# A nanobody against the helix and strand face of a bacterial PH domain

The surface this nanobody covered was a short, leucine-rich helical stretch, the loop following it and a neighboring patch of strands. It belongs to a Pleckstrin homology domain-containing protein from Fructobacillus. All structures and binding effects described here came from computation, and none were measured.

Target sequence: MENRVYIQQNQLVVEPVGLNKLTTLKTHLIFPITHVAGASLDSGILADPKGLRAGGTHTANYWGGSFHQNNETTFYNVKANEIPVVIQLQNEKYDRLVLGVKNPEQLVQSINNQL

Starting nanobody: DVQLVESGGGLVHPGGSLRLSCAASGRTSGIEAMGWFRQAPGKDREFVAAIDRSEGSTYYADSVQGRFTISRDNDKNSVYLQMNSLKPEDTAVYYCAAVVAVRLGGGDTYPLYWGRGTQVTVSS

This is the structural model for those sequences.
């Protein structure tokens, strides 16, 4: 589990766990829930080209931090062997988040029920 | 506060080895993870390696995987970076970093602390 993700006070809060604060250079990401367009599971997204690393970390089995491609910025914090949660954003510097979490199906349902 | 002091940098020929050390002092009980970053002239600071305190899980940048090994000594609040098969491209200032949990009555915060850096130069 690379992230703790929850909704509090109408904000989506993403907290990289432990050393993932170093590998992403983020201790928290916070977005108004009104800036969240939706959440889904997408195991195929990790096979896609991720573009230029902008303060991110890339290994054979892990992706962390910010990546730019096609005029979009994506925040990754996920291992290759996980089913990532993809959270689409609007009106933010990140266009989407790609996250490894403990209970991905429950998180997707929780987010989408609050949109 | 936590203070981080790096040591072990220096000049080495390509193919050589160096071992960097980072000792943490101050309020070290909250350290959750430590790691290494580097910055070459004219480039952005980049991640090198990290290790967590509790499980010993490690992460390495692709550029150093298989050549560098991070290790820890929790009793000394220290981490080490063994750098083997050094290349000119490894030339940089190497910075130690730590994530420290600060527990407050109303909630926890997780500040990052940085060392001053140690120069590594790989040159023939």
């Amino acid at each position: 589990m690379e992230n703790r993700v929850y909704i509090q006070q109408n904000q989506l809060v993403v907290e990289p766990v432990g050393l993932n604060k170093l590998t992403t250079l983020k201790t928290h990401l916070i977005f108004p829930i009104t800036h969240v367009a939706g959440a889904s599971l997408d195991s195929g997204i990790l096979a896609d080209p991720k573009g230029l690393r902008a303060g991110g970390t890339h290994t054979a089995n892990y992706w962390g931090g910010s990546f730019h491609q096609n005029n979009e910025t994506t925040f990754y914090n996920v291992k290759a062997n996980e089913i990532p949660v993809v959270i689409q954003l609007q009106n933010e510097k990140y266009d989407r988040l790609v996250l490894g979490v403990k209970n991905p199906e429950q998180l997707v349902q929780s987010i989408n029920n609050q949109l | 506060d936590v203070q981080l002091v790096e040591s072990g940098g220096g000049l080495v020929h390509p193919g050589g080895s160096l071992r960097l050390s980072c000792a943490a002092s101050g309020r070290t009980s909250g350290i959750e993870a430590m790691g290494w970053f580097r910055q070459a002239p004219g480039k952005d600071r980049e991640f090198v390696a990290a290790i967590d305190r509790s499980e010993g899980s490690t992460y390495y940048a692709d550029s150093v995987q298989g050549r560098f090994t991070i290790s820890r000594d929790n009793d000394k609040n220290s981490v080490y970076l063994q750098m083997n098969s050094l290349k000119p491209e490894d030339t940089a200032v190497y910075y130690c970093a730590a994530v420290v949990a600060v527990r407050l009555g109303g909630g926890d915060t997780y500040p990052l602390y940085w060392g001053r850096g140690t120069q590594v130069t790989v040159s023939s």

Numbering runs sequentially along each chain and follows no antibody scheme. Mutations are always in the nanobody, and each design was compared with the working design, meaning the best one up to that point.

The target's helical stretch presented L19, K21, L22 and T23, mostly to the CDRs. Framework residues also took part: nanobody F37 and W114 lay against target L25, F47 met target T23 and T57, and D62 hydrogen bonded to target H58 and the backbone of A60.

## CDR1 and CDR2 around target L19

The first design combined E32→P, D52→N and S57→L. E32 had grazed target G18, while D52 rested against target L19 and S57 just reached it. Predicted affinity decreased. The complex could not be modelled reliably, so no contacts explain the drop. Proline may have strained CDR1, or leucine may have fitted poorly at 57.

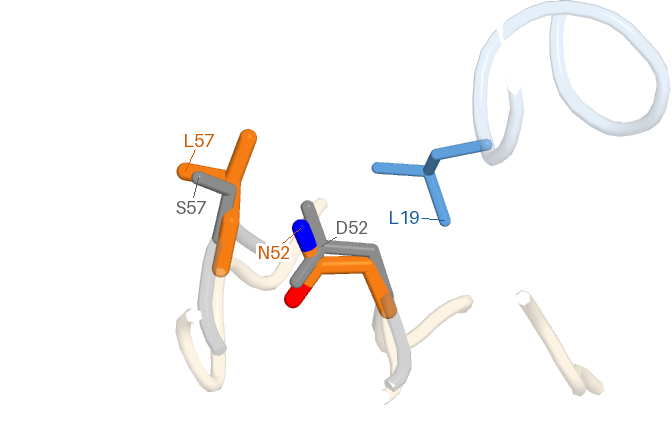
D52→N and S57→L near target L19, with old side chains in gray, new ones in orange and target residues in blue. Here and below, any dashes link polar atoms that lie close in one sampled model; the discussion ignores those that don't recur across predictions.

D52→N appeared again with A33→S and D108→S. A33, like D52, had leaned on target L19, and D108 had no lasting contact. Predicted affinity stayed about level, and the mutations were not kept. N52 held on to L19, while S33 only brushed target G18, L19 and L22. Asparagine closely matches aspartate in shape, which suggests that the charge at 52 was dispensable.

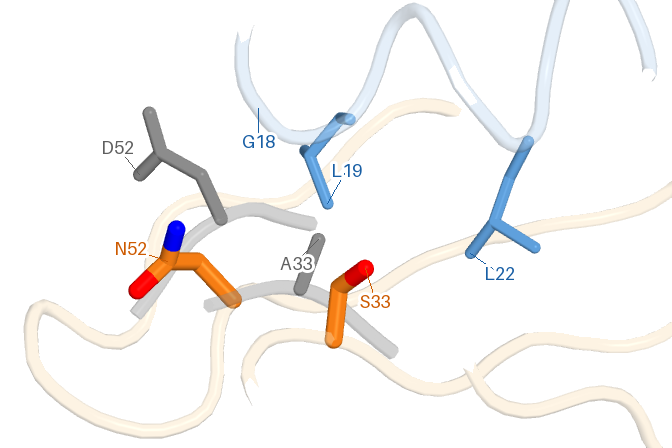
A33→S and D52→N with target G18, L19 and L22.

S57→Q, tried alone, lengthened a side chain that had skimmed target L19. It was computed to be neutral and was left behind. Glutamine made fuller contact with L19, but that evidently added little.

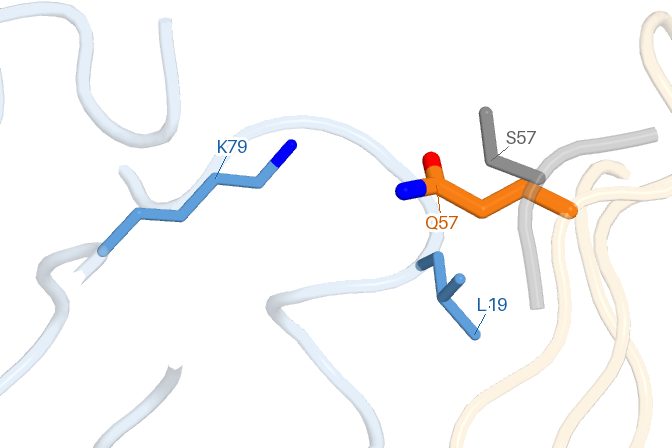
S57→Q with target L19 and K79.

Next came A33→P and S57→D, both beside target L19, with Y110→W at a CDR3 residue that lay against target K21. Predicted binding hardly moved, so the starting sequence remained the working design. P33 added target L22, and W110 spread across target E15, K21, T27 and H28. However, nanobody D62 lost hydrogen bonds and L112 left target T27, so gains and losses may have cancelled.

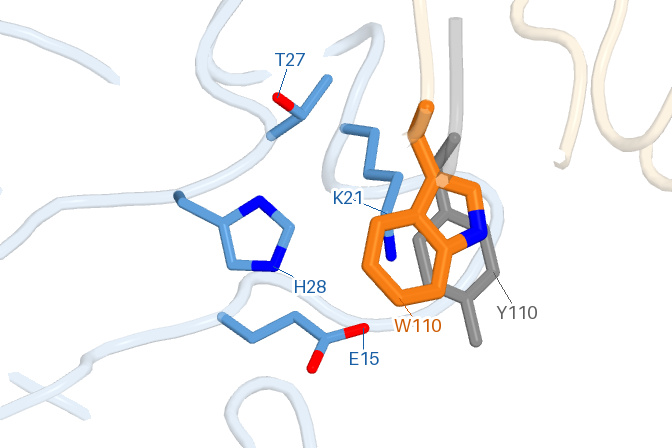
Y110→W with target E15, K21, T27 and H28.

G35→P and D52→S changed a glycine just within reach of target L22 and the aspartate against L19. The pair was predicted to diminish binding sharply, and no dependable binding mode emerged. Position 35 lies where CDR1 runs into a strand, and proline, lacking a backbone NH, could have disrupted that sheet. The serine's share is unknown.

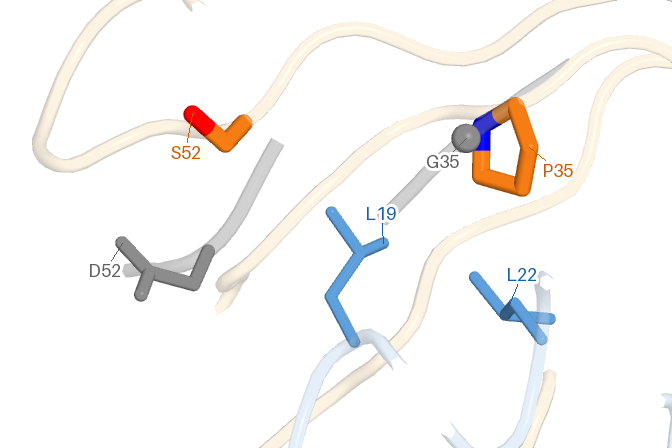
G35→P and D52→S with target L19 and L22.

## The strand patch and the flanking loops

Y59→F, T109→R and L112→I were made together. Y59 had touched target L19, T23 and Y62, L112 had touched target T27, and T109 had no regular partner. Predicted affinity increased, and this became the working design.

F59 kept the tyrosine's contacts and added target T59, I112 added target L22, and R109 stayed unengaged. Nanobody E32 also formed a salt bridge with target K21, and Y110 reached target T27, although D62 lost a hydrogen bond to target H58. Removing the hydroxyl may have let the ring at 59 settle between helix and strands, but no mutation can be credited alone.

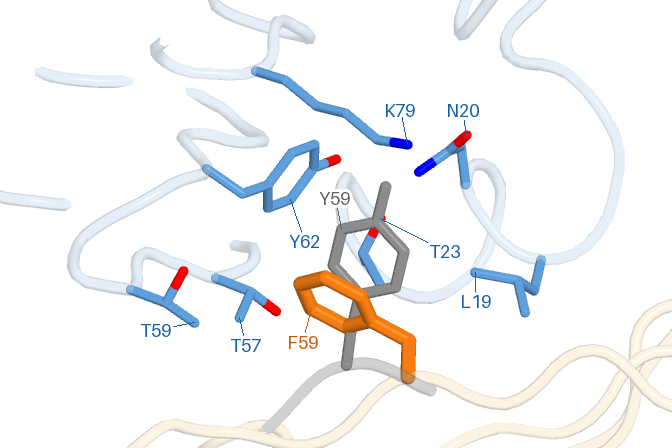
Y59→F among target L19, N20, T23, T57, T59, Y62 and K79.

The following design reversed one of those mutations with F59→Y, and added I31→L and E32→D. F59 had spanned helix and strands, E32 had paired with target K21, and I31 had no persistent contact. The combination was computed to be unfavorable. Y59 retained only target T23 and Y62, D32 lost the salt bridge, and nanobody A33 came away from L19. Aspartate is one carbon shorter than glutamate and probably could not reach the lysine, though the returning hydroxyl may also have mattered.

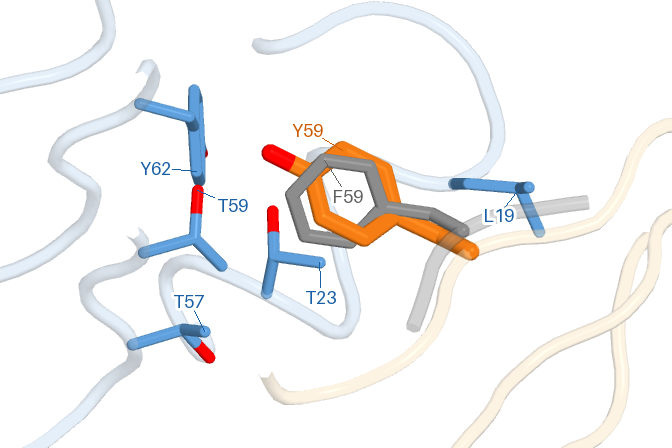
F59→Y with target L19, T23, T57, T59 and Y62.

E55→D shortened a CDR2 residue that made no consistent contact with the target. It was predicted to boost binding and was carried forward. D55 did not engage the target either, so contacts do not explain the gain. Aspartate often suits tight turns and may have steadied the loop.

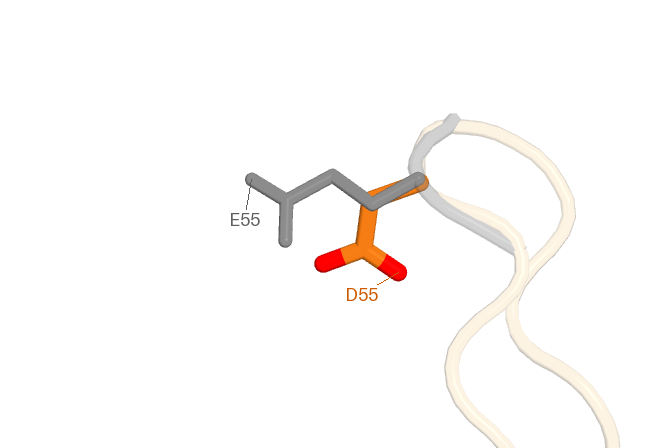
E55→D, with no target residue close enough to draw.

G35→M, S57→Y and F59→V replaced two small residues at the fringes of target L22 and L19, along with the ring reaching toward target Y62. Predicted affinity fell steeply, and the nanobody could not be placed with confidence. Added bulk at 35 and 57 could have crowded the helix, while valine would cover much less surface than phenylalanine.

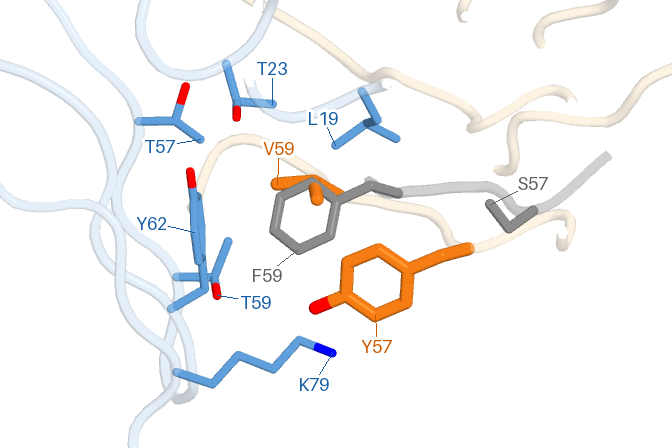
F59→V and S57→Y with target L19, T23, T57, T59, Y62 and K79.

R53→W in CDR2 and P111→S in CDR3 altered residues with no sustained target contact. Together they were computed to be favorable, and both joined the working design. W53 remained unengaged, S111 lightly touched target T27, and nanobody I112 lost target L22. These contacts hardly account for the result, although removing proline might have let CDR3 adjust.

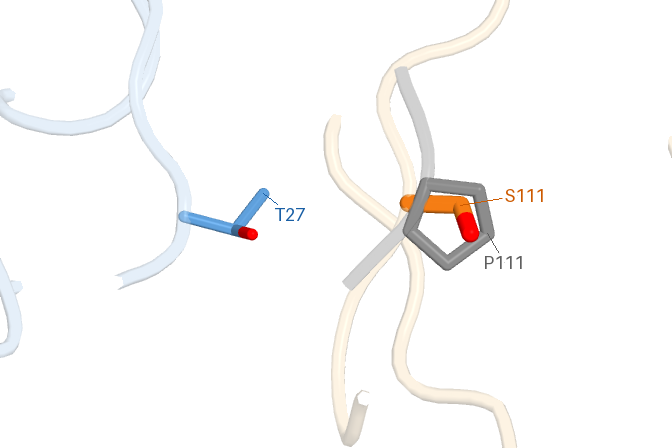
P111→S beside target T27.

## Around target G18, K21 and L22

Another design carried F59→I, V99→T and Y110→I. F59 had bridged helix and strands, V99 lay against target K21 and L22, and Y110 against target K21 and T27. A large decrease in predicted affinity followed. Each replacement kept the same partners, but nanobody E32 slipped from target G18 and A50 from L19, while D52 moved closer to L19. Touching the same residues need not mean fitting as well: isoleucine lacks a ring's broad face, and threonine put a hydroxyl beside a leucine.

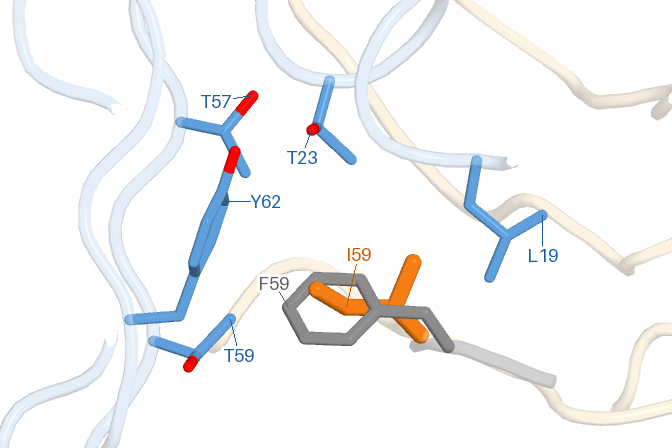
F59→I with target L19, T23, T57, T59 and Y62.

G30→S added a side chain at a CDR1 position with no stable target contact. Predicted affinity was essentially unchanged, and glycine stayed. S30 found no partner either, consistent with a position outside the interface.

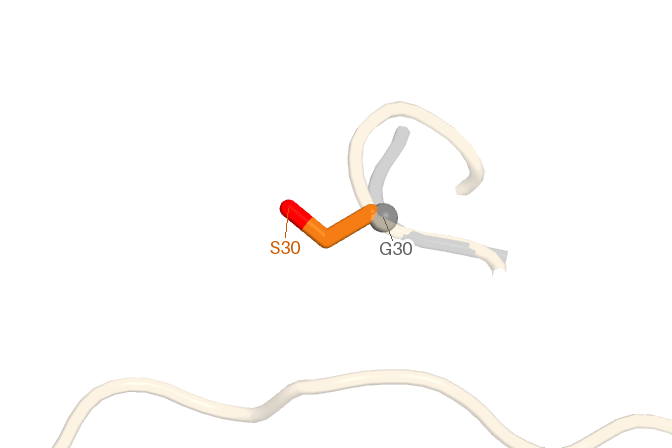
G30→S, with no target residue near enough to show.

D52→M was tried on its own, at a residue that by then only skimmed target G18 and L19. It was computed to be strongly unfavorable. Methionine pressed against both, but nanobody E32 lost its contact with G18 and its salt bridge to target K21. The longer side chain probably displaced E32, trading a charge pair for less useful nonpolar contact.

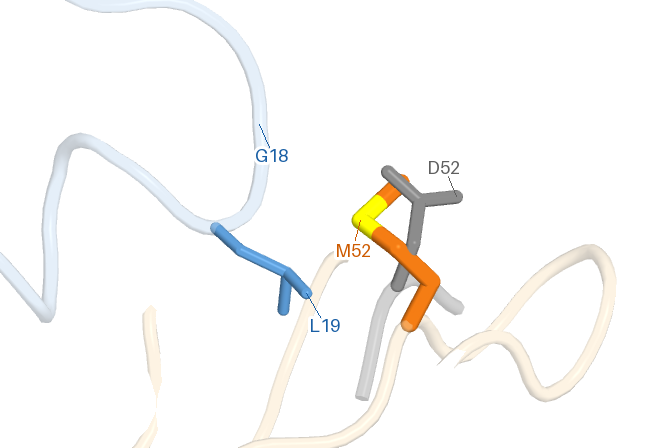
D52→M against target G18 and L19.

R109→H revisited a CDR3 position that had stayed free of the target. It made little difference to predicted binding and was not adopted. Histidine also formed no lasting contact, suggesting that arginine was not essential there.

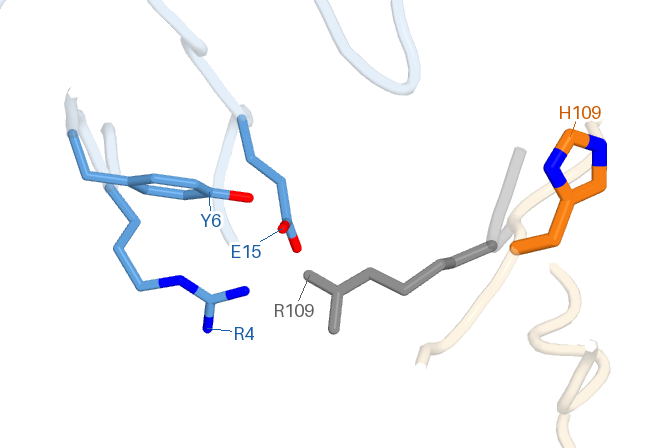
R109→H with target R4, Y6 and E15.

G35→N and S57→R enlarged the residues bordering target L22 and L19. Predicted affinity dropped markedly, and the modelled complex was too uncertain to interpret. Asparagine may have been too large and polar beside L22. Arginine may have been disfavored by its bulk or charge, since target K79 lies nearby.

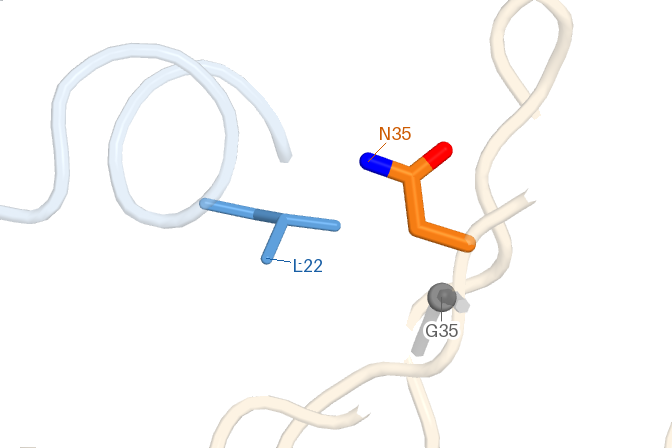
G35→N beside target L22.

E32→K, A33→P and G35→S all fell in CDR1. E32 had been hydrogen bonded to the backbone of target G18 and paired with K21, despite sitting near the like-charged target E15. A33 had touched target L19, and G35 had grazed L22. This set was predicted to diminish binding greatly.

K32 lost the glutamate's interactions. P33 and S35 both met L22, but nanobody F37 lost that leucine, and A50 and F59 lost L19. Because P33 had been tolerated in an earlier combination, the likelier causes were the charge reversal near K21 and crowding by S35.

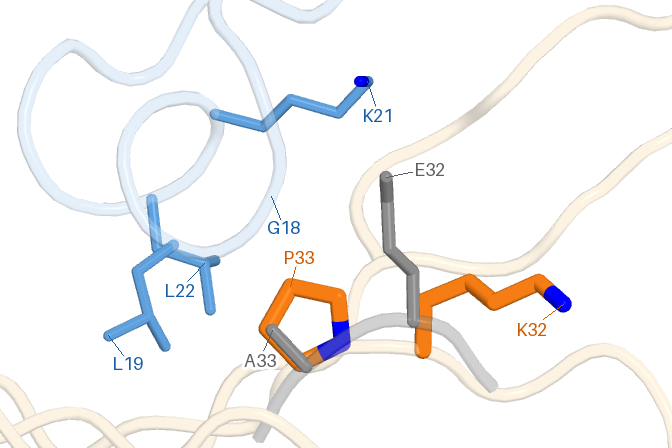
A33→P and E32→K with target G18, L19, K21 and L22.

A50→L, S57→K and T58→L changed the CDR2 face over target L19, which A50 had touched firmly and the other two faintly. Predicted affinity decreased substantially, with no trustworthy arrangement of the complex. Leucine at 50 may have taken space the helix needed, though the three effects cannot be separated.

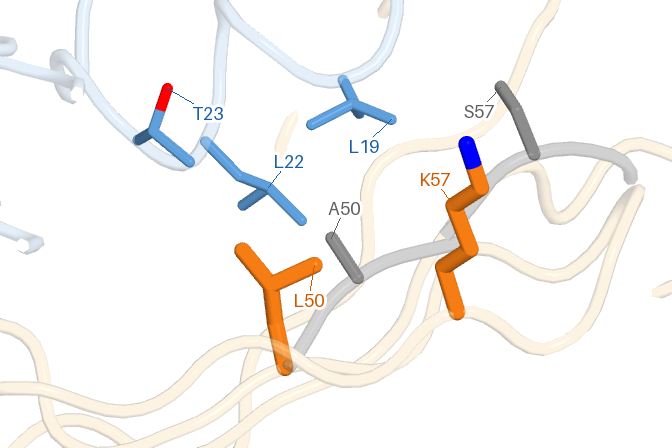
A50→L and S57→K with target L19, L22 and T23.

## The whole interface

The best design overall carried R53→W, E55→D, Y59→F, T109→R, P111→S and L112→I. Its predicted affinity was far higher than that of the starting nanobody, and its interface was modelled with confidence.

Final nanobody: DVQLVESGGGLVHPGGSLRLSCAASGRTSGIEAMGWFRQAPGKDREFVAAIDWSDGSTFYADSVQGRFTISRDNDKNSVYLQMNSLKPEDTAVYYCAAVVAVRLGGGDRYSIYWGRGTQVTVSS

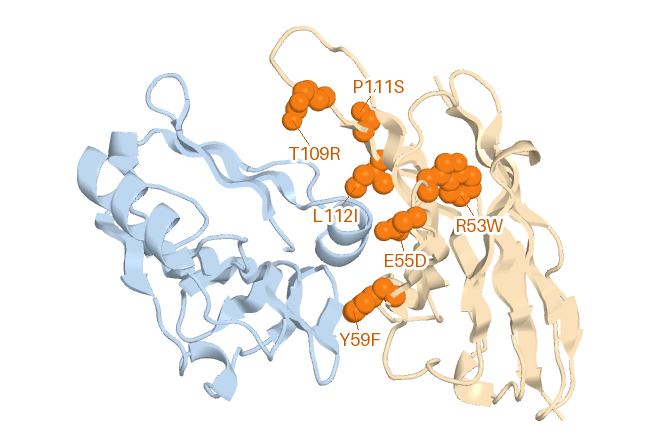
The final complex, with the target in pale blue, the nanobody in pale orange and side chains that differ from the start as orange spheres.

The predictions favor a snug, mostly nonpolar surface around target L19, L22 and L25. Small nanobody residues A33, G35 and A50 leave room for the helix, with F37, V99, I112 and W114 lining the leucines beyond L19. Phenylalanine is preferred at 59, bridging the helix to target T59 and Y62, next to the framework contacts from F47 and D62, which were never varied.

Target K21 appears to want a glutamate at 32, long enough for a salt bridge and able to hydrogen bond to the G18 backbone. An aromatic residue at 110 also seems to suit the surface between target K21 and T27. Away from direct contact, the predictions favor D55 and the W53 and S111 pair.

The clearest thing to avoid is methionine at 52, where compact aspartate or asparagine was accommodated. Every design that replaced G35 or E32, removed the ring at 59, or put a large hydrophobic or positive residue at 57 also had lower predicted affinity, although each carried other mutations. On this target, the predictions favor preserving the fit around the helix and the K21 charge pair over simply adding contact.